# A nanobody against a Chloroflexota cupin

A tryptophan on a β-strand was the landmark of this site on a cupin domain-containing protein from Chloroflexota. Around it lay glutamates, threonines and a nonpolar stretch of phenylalanine, alanine and valine. All structures and outcomes here were computed predictions, untested by experiment.

Target sequence: MTPILYPNWKEKVVFSAAGPQPQTLVETDKFKAVLVGLEAGQKIPQHPAPIAVYHFLEGTGWMIVNGERFAVAPGVTVVAPHGAKRGVEAETRIAFLGVHGSSGQ

Starting nanobody: QVQLQESGGGLVQPGGSLRLSCAASGSTFDIALMGWYRQAPGKQRELVAAIDIGGRASYADSVKGRFTISRDNAKNTVYLQMNSLKPEDTAVYYCTAIVLSSSKRYWGQGTQVTVSS

The predicted pose of the binder on its target:
């Protein structure tokens, strides 16, 4: 794999009226990194996934992990344990970086 | 804990203007977002406008161009300037704040805005 540069996350992230459109930055057999945009009012329903780190770049809203709600804003980092159900609810337009372990699927 | 106190509601004729204020008090050091929702009788509470700590504002489509939200971070106060008011703007207006450290949303008690010819 050669180095990959994304100099401006704002040019990579996608916002869509149809819902969140994750943009893959890199995917390997060990982990996947994505940029995700949500318009205000959009949600990612809670779902189980591998251990992950979520870092919020823009906007305000909520991240839900196993039913517990955390307020999120730029600079907030949330770590979701392996197998935890996690979701996102946008109060304003939100952008975040997600890095999760490979599911092997 | 955060307490929110609204003021500035009232009765106004169509085409008129009002300025709402909301002051936050208590543990206010990490308010991420302040804003306004409204609820007309028989309707769901809906977003009107919100502003983050950096001053980035968002608006419902129904109020764009007529309403302006602003924030004085030093006073933990948010303002809603409402111009060109219509009967459809009649509602109870609720101030809201999202606080990071508590992971909670707080609501004010609401202020009535009535636009009537």
């Amino acid at each position: 794999m050669t180095p990959i540069l994304y100099p401006n996350w704002k040019e990579k992230v996608v916002f869509s009226a149809a819902g969140p459109q994750p943009q893959t930055l890199v995917e390997t057999d060990k982990f996947k990194a994505v940029l995700v945009g949500l318009e205000a009012g959009q949600k990612i329903p809670q779902h189980p996934a591998p251990i992950a780190v979520y870092h919020f770049l823009e906007g305000t809203g909520w991240m839900i992990v196993n039913g517990e709600r955390f307020a999120v804003a730029p600079g907030v980092t949330v770590v979701a344990p392996h197998g935890a159900k996690r979701g996102v609810e946008a109060e304003t337009r939100i952008a975040f970086l997600g890095v999760h372990g490979s599911s092997g699927q | 804990q955060v307490q929110l106190q609204e003021s500035g509601g009232g009765l106004v004729q169509p085409g008129g203007s009002l300025r709402l204020s909301c002051a936050a008090s208590g543990s206010t050091f990490d308010i991420a977002l302040m804003g306004w929702y409204r609820q007309a009788p028989g309707k769901q509470r809906e977003l009107v406008a919100a502003i983050d700590i950096g001053g980035r504002a968002s608006y419902a489509d129904s109020v764009k161009g007529r309403f302006t939200i602003s924030r004085d971070n030093a006073k933990n106060t948010v303002y809603l300037q409402m111009n060109s008011l219509k009967p459809e703007d009649t509602a109870v207006y609720y101030c809201t704040a999202i606080v990071l450290s508590s992971s909670k949303r707080y609501w004010g008690q609401g202020t009535q805005v009535t636009v009537s010819s």

Residues were numbered sequentially along each chain, without an antibody numbering scheme. In the starting model, the binder's CDR3 supplied most of the interface through I98, L100, S103 and R105, which covered the target's W62, E91 and the stretch beginning at F70. Binder L33 in CDR1 and R56 in CDR2 also reached the target, and framework Y37 hydrogen-bonded to target E91.

## L33F, I98M and S103D

The first mutant combined L33F, I98M and S103D. Binder L33 had rested on target T60, and I98 on T60, W62 and E91, while S103 had touched target F70 and hydrogen-bonded to the A71 backbone.

It scored far below the starting design, which remained the running best. No reliable pose emerged. Added bulk or a new charge beside nonpolar residues might have been responsible, but the substitutions could not be judged separately.

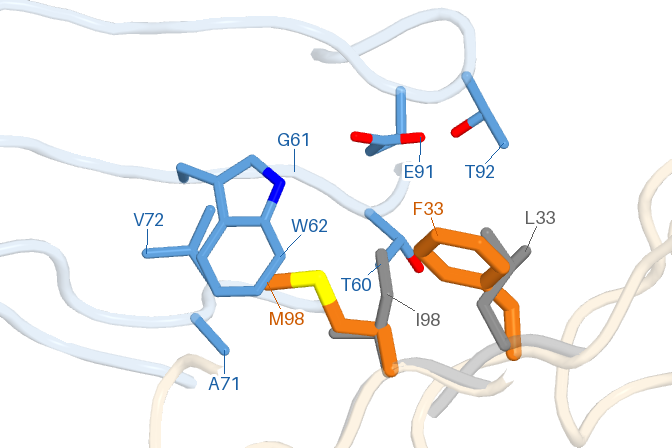
L33F and I98M are overlaid on the earlier pose near target T60, W62 and E91, with old side chains gray, new ones orange and target residues blue. Here and below, any dashes link polar atoms that lie close in one sampled model; only those that persist from model to model count as bonds in the text.

## R56L

R56L replaced a CDR2 arginine that had leaned against target E58. The substitution was predicted to stabilize the complex, and the mutant became the running best.

L56 kept the E58 contact and also reached target T92 and R93. Binder D52 gained a hydrogen bond to target T60, and binder S58 gained one to the backbone of target E91. Removing a positive charge near R93 may have let CDR2 settle closer, with leucine covering the nonpolar parts of these polar side chains.

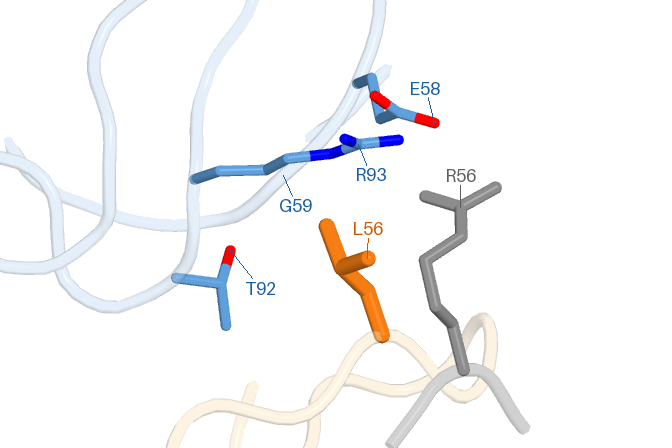
R56L is shown with target E58, T92 and R93.

## L56Y, L100T and S103Y

This mutant carried L56Y, L100T and S103Y. Binder L56 had contacted target E58, T92 and R93, L100 had covered target A71, V72, A73 and V76, and S103 had met target F70 and the A71 backbone.

The combination was predicted to be severely damaging and was dropped. The nanobody could not be placed with confidence. Threonine offered less nonpolar surface and either tyrosine could have crowded the interface, but no single cause was isolated.

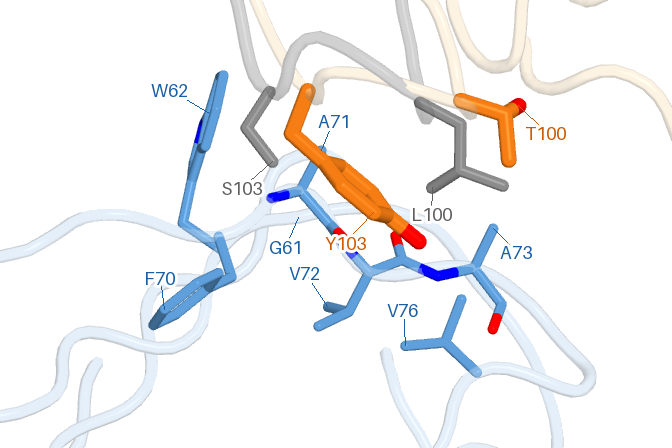
S103Y and L100T are superimposed on the earlier pose beside target F70, A71, V72, A73 and V76.

## A32V, I98R and S102E

A32V, I98R and S102E were made together. Binder A32 in CDR1 had only grazed target T60 and A73, I98 had lain against target W62 and E91, and S102 in CDR3 had lacked a consistent partner.

The mutant greatly underperformed the running best in silico and was set aside, its pose uncertain. A charge replacing the packed isoleucine was a plausible cause, though this mutant alone could not establish that.

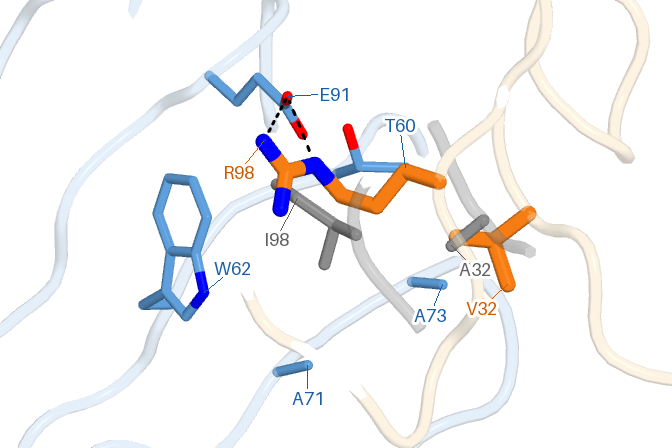
I98R and A32V appear with target T60, W62, A73 and E91.

## L56Y

L56Y, now alone, exchanged the leucine lying against target E58, T92 and R93. The modelled interaction got weaker, so leucine stayed.

Y56 merely brushed E58. The hydrogen bonds from binder D52 and S58 disappeared, as did a contact between binder L33 and target E91, although I98 regained target T60. Like the original arginine, tyrosine may have been too large to let CDR2 sit close. The loss was smaller than in the earlier triple mutant, suggesting that L100T, S103Y or both had added harm there.

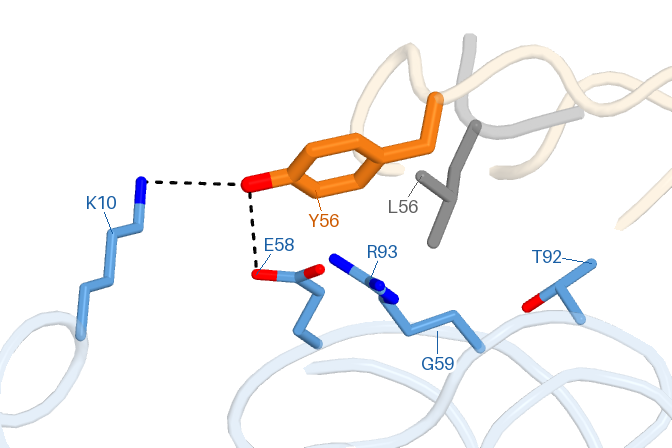
L56Y is shown near target E58, T92 and R93.

## R105K

R105K altered the CDR3 arginine that lay on target W62 and formed a salt bridge with E91. It was predicted to destabilize the complex greatly and was not kept.

Lysine preserved both interactions, but others shifted. Binder D52 lost its hydrogen bond to target T60, and L56 lost target T92 and R93. Meanwhile binder L33 reached T92, I98 reached T60, and Y37 recovered its hydrogen bond to E91. Arginine's flat guanidinium group may have fixed an orientation between the tryptophan and glutamate that charge alone could not maintain.

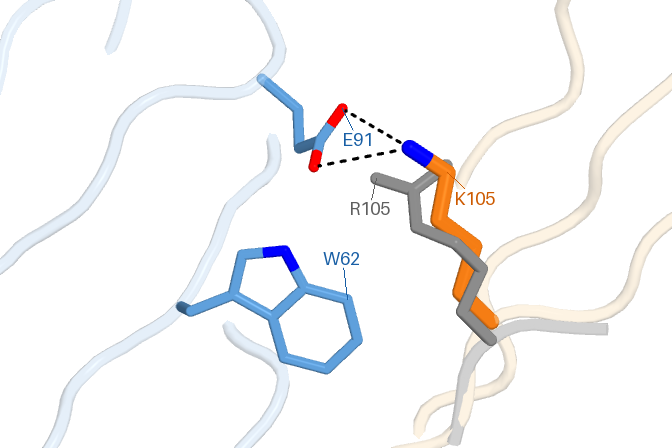
R105K is shown with target W62 and E91.

## L100F

L100F put an aromatic ring where the CDR3 leucine had covered target A71, V72, A73 and V76. This mutant scored far below the running best and was discarded.

It yielded no dependable pose. The patch of small nonpolar side chains probably accommodated a branched leucine more readily than a broad, rigid ring.

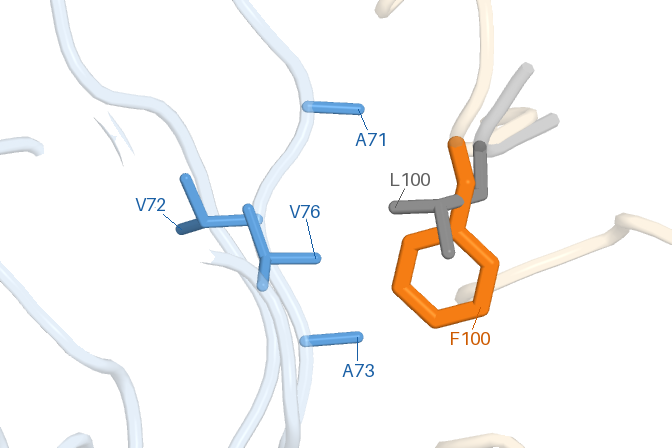
L100F is laid onto the earlier pose against target A71, V72, A73 and V76.

## F29S

F29S replaced a CDR1 phenylalanine that had made no persistent contact with the target. The substitution was predicted to be advantageous and joined R56L in the running best.

S29 likewise stayed out of the interface, while binder D52 gained packing against target T60. An indirect adjustment of the loops was possible, but the contacts did not clearly explain the improvement.

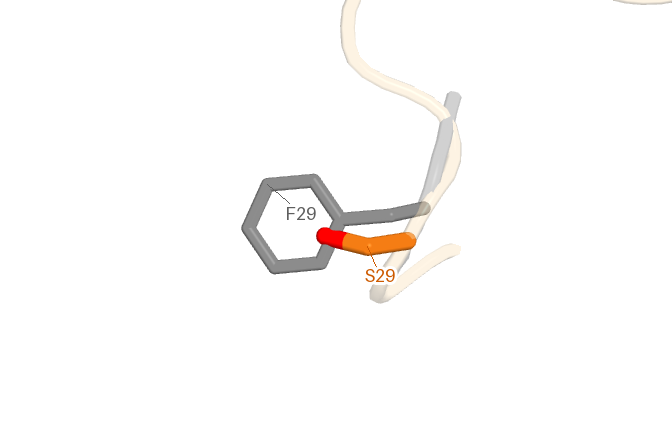
F29S is shown with no target residue close enough to draw.

## L100Y

L100Y replaced the leucine that, in this running best, touched target A71, V72 and A73. The modelled interaction became much weaker, and leucine was retained.

No convincing placement was found. Since phenylalanine had fared similarly, ring size or shape was a likelier problem than the tyrosine hydroxyl.

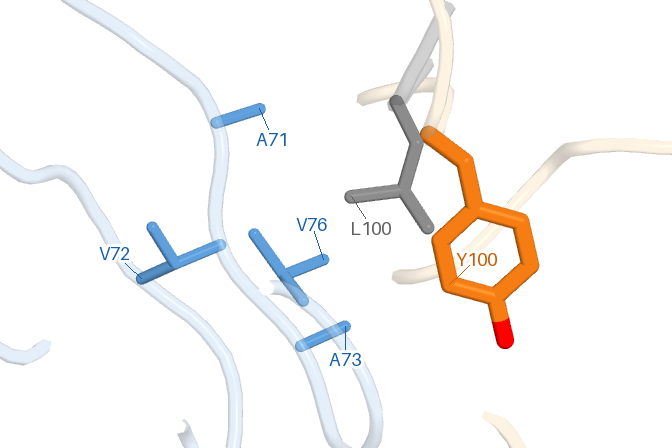
L100Y is overlaid on the earlier pose near target A71, V72, A73 and V76.

## R105Y

R105Y exchanged the arginine salt-bridged to target E91 for a neutral aromatic residue. A large destabilization of the complex was predicted, leaving the running best unchanged.

The pose was unresolved. Tyrosine could in principle have stacked on target W62, but it could not supply the salt bridge and presumably did not reproduce arginine's geometry.

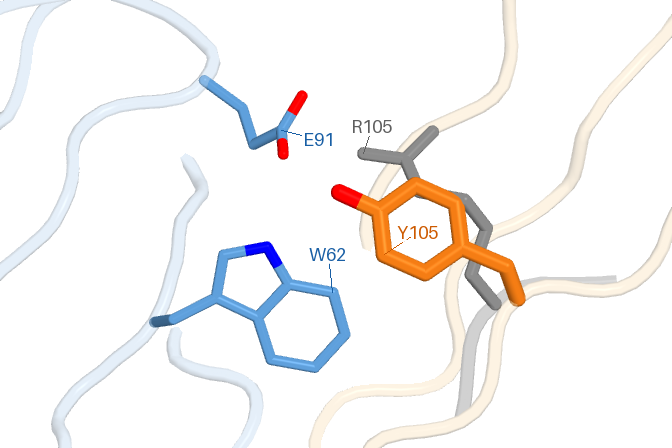
R105Y is superimposed on the earlier pose with target W62 and E91.

## D52G

D52G removed a CDR2 side chain that had hydrogen-bonded to target T60 and nestled against T60 and T92. In silico, the mutant underperformed by a wide margin, so aspartate stayed.

New contacts could not be assigned reliably. Glycine probably left the threonine hydroxyl without its partner and may also have made the loop more flexible.

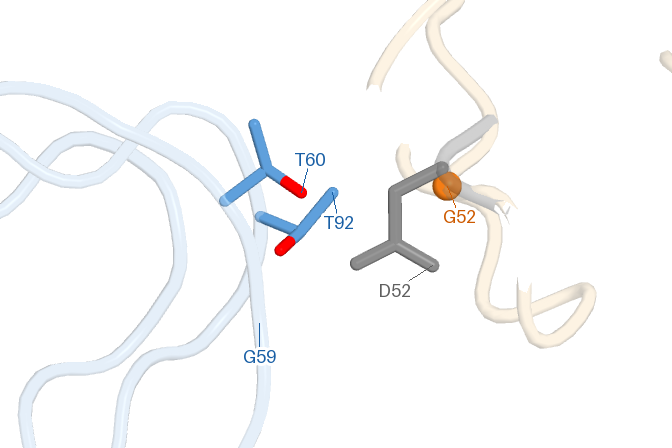
D52G is laid onto the earlier pose beside target G59, T60 and T92.

## R105N

R105N placed a short, neutral amide where arginine had paired with target E91. It was predicted to be highly damaging and was rejected.

The model gave no trustworthy arrangement. Although asparagine could form hydrogen bonds, it probably lacked the reach and charge to stand in for arginine.

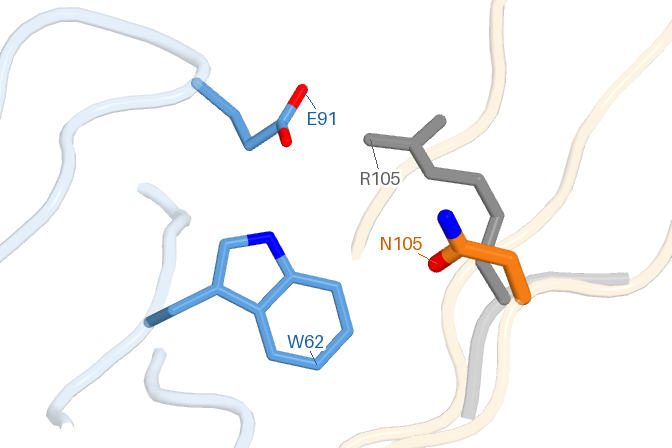
R105N is overlaid on the earlier pose near target W62 and E91.

## I98R

I98R, this time by itself, changed the CDR3 isoleucine lying against target W62 and E91. The mutant scored far below the running best and went no further.

Its placement was uncertain. Despite the nearby glutamate, a long, charged side chain probably fitted poorly, and it might have repelled binder R105. The substitution was sufficient for a large loss here, making it a likely contributor in the earlier combination with A32V and S102E.

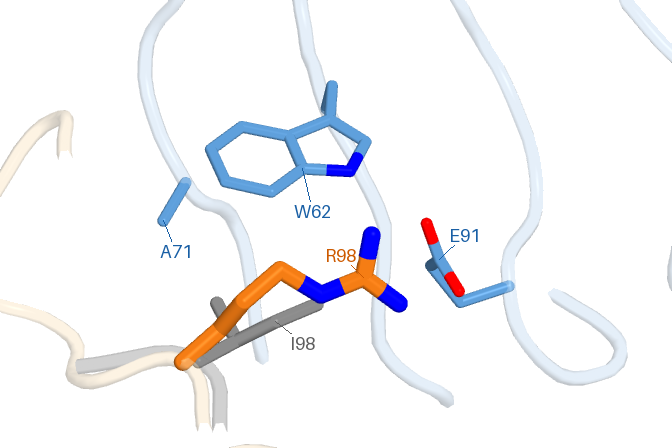
I98R is superimposed on the earlier pose with target W62, A71 and E91.

## A57I, S58A and S102E

This mutant combined A57I and S58A in CDR2 with S102E in CDR3. Binder S58 had hydrogen-bonded to the backbone of target E91, whereas A57 and S102 had no regular target partners.

It outperformed the running best in silico, and all three substitutions were carried forward. A58 lost the hydrogen bond and only skimmed target A40, E91 and T92, while I57 and E102 made no lasting contact. The contacts did not explain the gain, and no substitution could be credited individually. The serine's hydrogen bond was evidently dispensable in this combination.

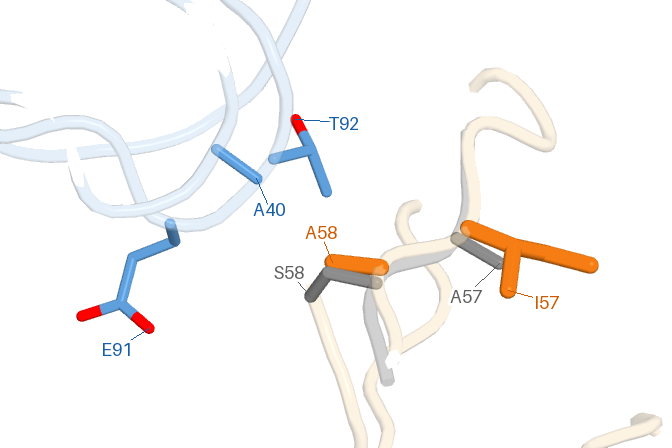
S58A and A57I are shown near target A40, E91 and T92.

## M34R

M34R introduced a charge at a CDR1 position without sustained target contact. It was predicted to be tolerated, scoring about level with the running best, and was not adopted.

R34 also found no steady partner on the target, which probably accounted for the lack of change.

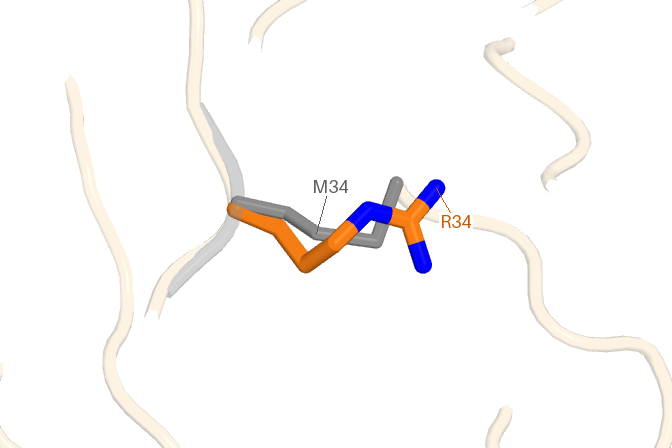
M34R is shown without any target residue in drawing range.

## R105S

R105S shortened the side chain that rested on target W62 and paired with E91. The modelled interaction weakened sharply, and arginine was kept.

No pose could be trusted. Serine was presumably too small to cover the tryptophan, and it offered the glutamate no countercharge.

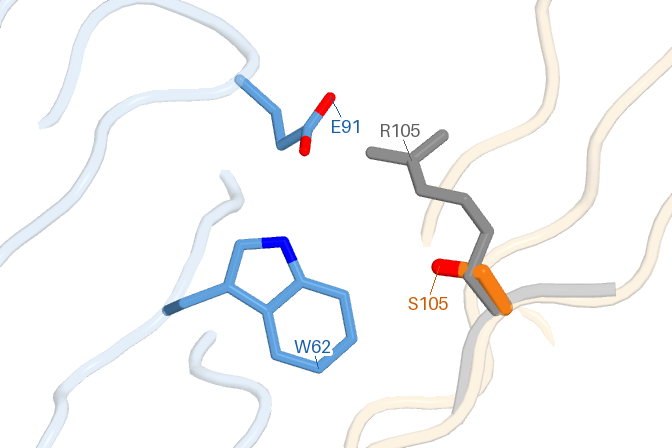
R105S is laid onto the earlier pose beside target W62 and E91.

## I98F

I98F substituted an aromatic ring for the isoleucine contacting target W62 and E91. It was predicted to destabilize the complex severely, so the running best stood.

The nanobody's position was again unclear. With both phenylalanine and arginine disfavored, limited room seemed a better shared explanation than charge.

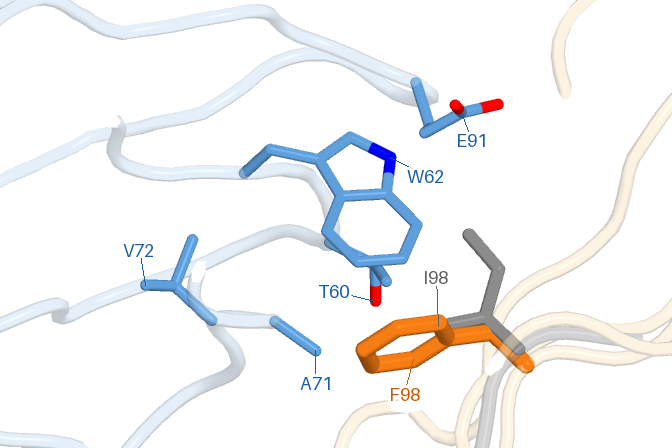
I98F is overlaid on the earlier pose among target T60, W62, A71 and E91.

## F29S, R56L, A57I, S58A and S102E together

The best design overall carried F29S, R56L, A57I, S58A and S102E. It scored far above the starting nanobody, and its interface was predicted with confidence.

Final nanobody: QVQLQESGGGLVQPGGSLRLSCAASGSTSDIALMGWYRQAPGKQRELVAAIDIGGLIAYADSVKGRFTISRDNAKNTVYLQMNSLKPEDTAVYYCTAIVLSESKRYWGQGTQVTVSS

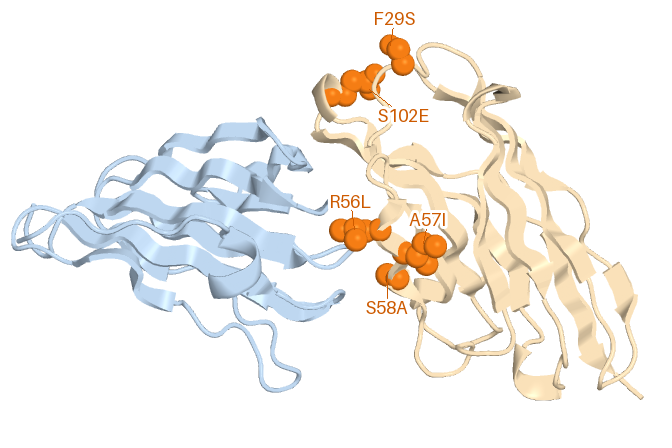
The whole final complex is shown with the target pale blue, the binder pale orange and side chains that differ from the start as orange spheres.

## What the predictions favored

At target W62 and E91, the predictions favored a compact, branched hydrophobe at binder position 98 and arginine at 105. Arginine and phenylalanine at 98 were both strongly disfavored. So was every replacement tried at 105, including lysine, which kept the charge and the local contacts.

Along target F70 to V76, they favored leucine at binder position 100, with aromatic rings to be avoided. Binder S103 supplied a small polar side chain that touched F70 and hydrogen-bonded to the A71 backbone. It was changed only in combinations, as was binder L33 on target T60 and E91, so the requirements at those positions remained less certain.

In CDR2, the preferred residues were aspartate at 52, which ended up hydrogen-bonded to target T60 and T92, and leucine at 56 against target E58 and T92. Glycine at 52 was predicted to be far less favorable, and the larger arginine and tyrosine at 56 also scored below leucine. The other gains came from positions at the edge of the interface or outside it. Overall, the predictions favored varying those peripheral positions while preserving the shape and chemistry of binder D52, I98, L100 and R105.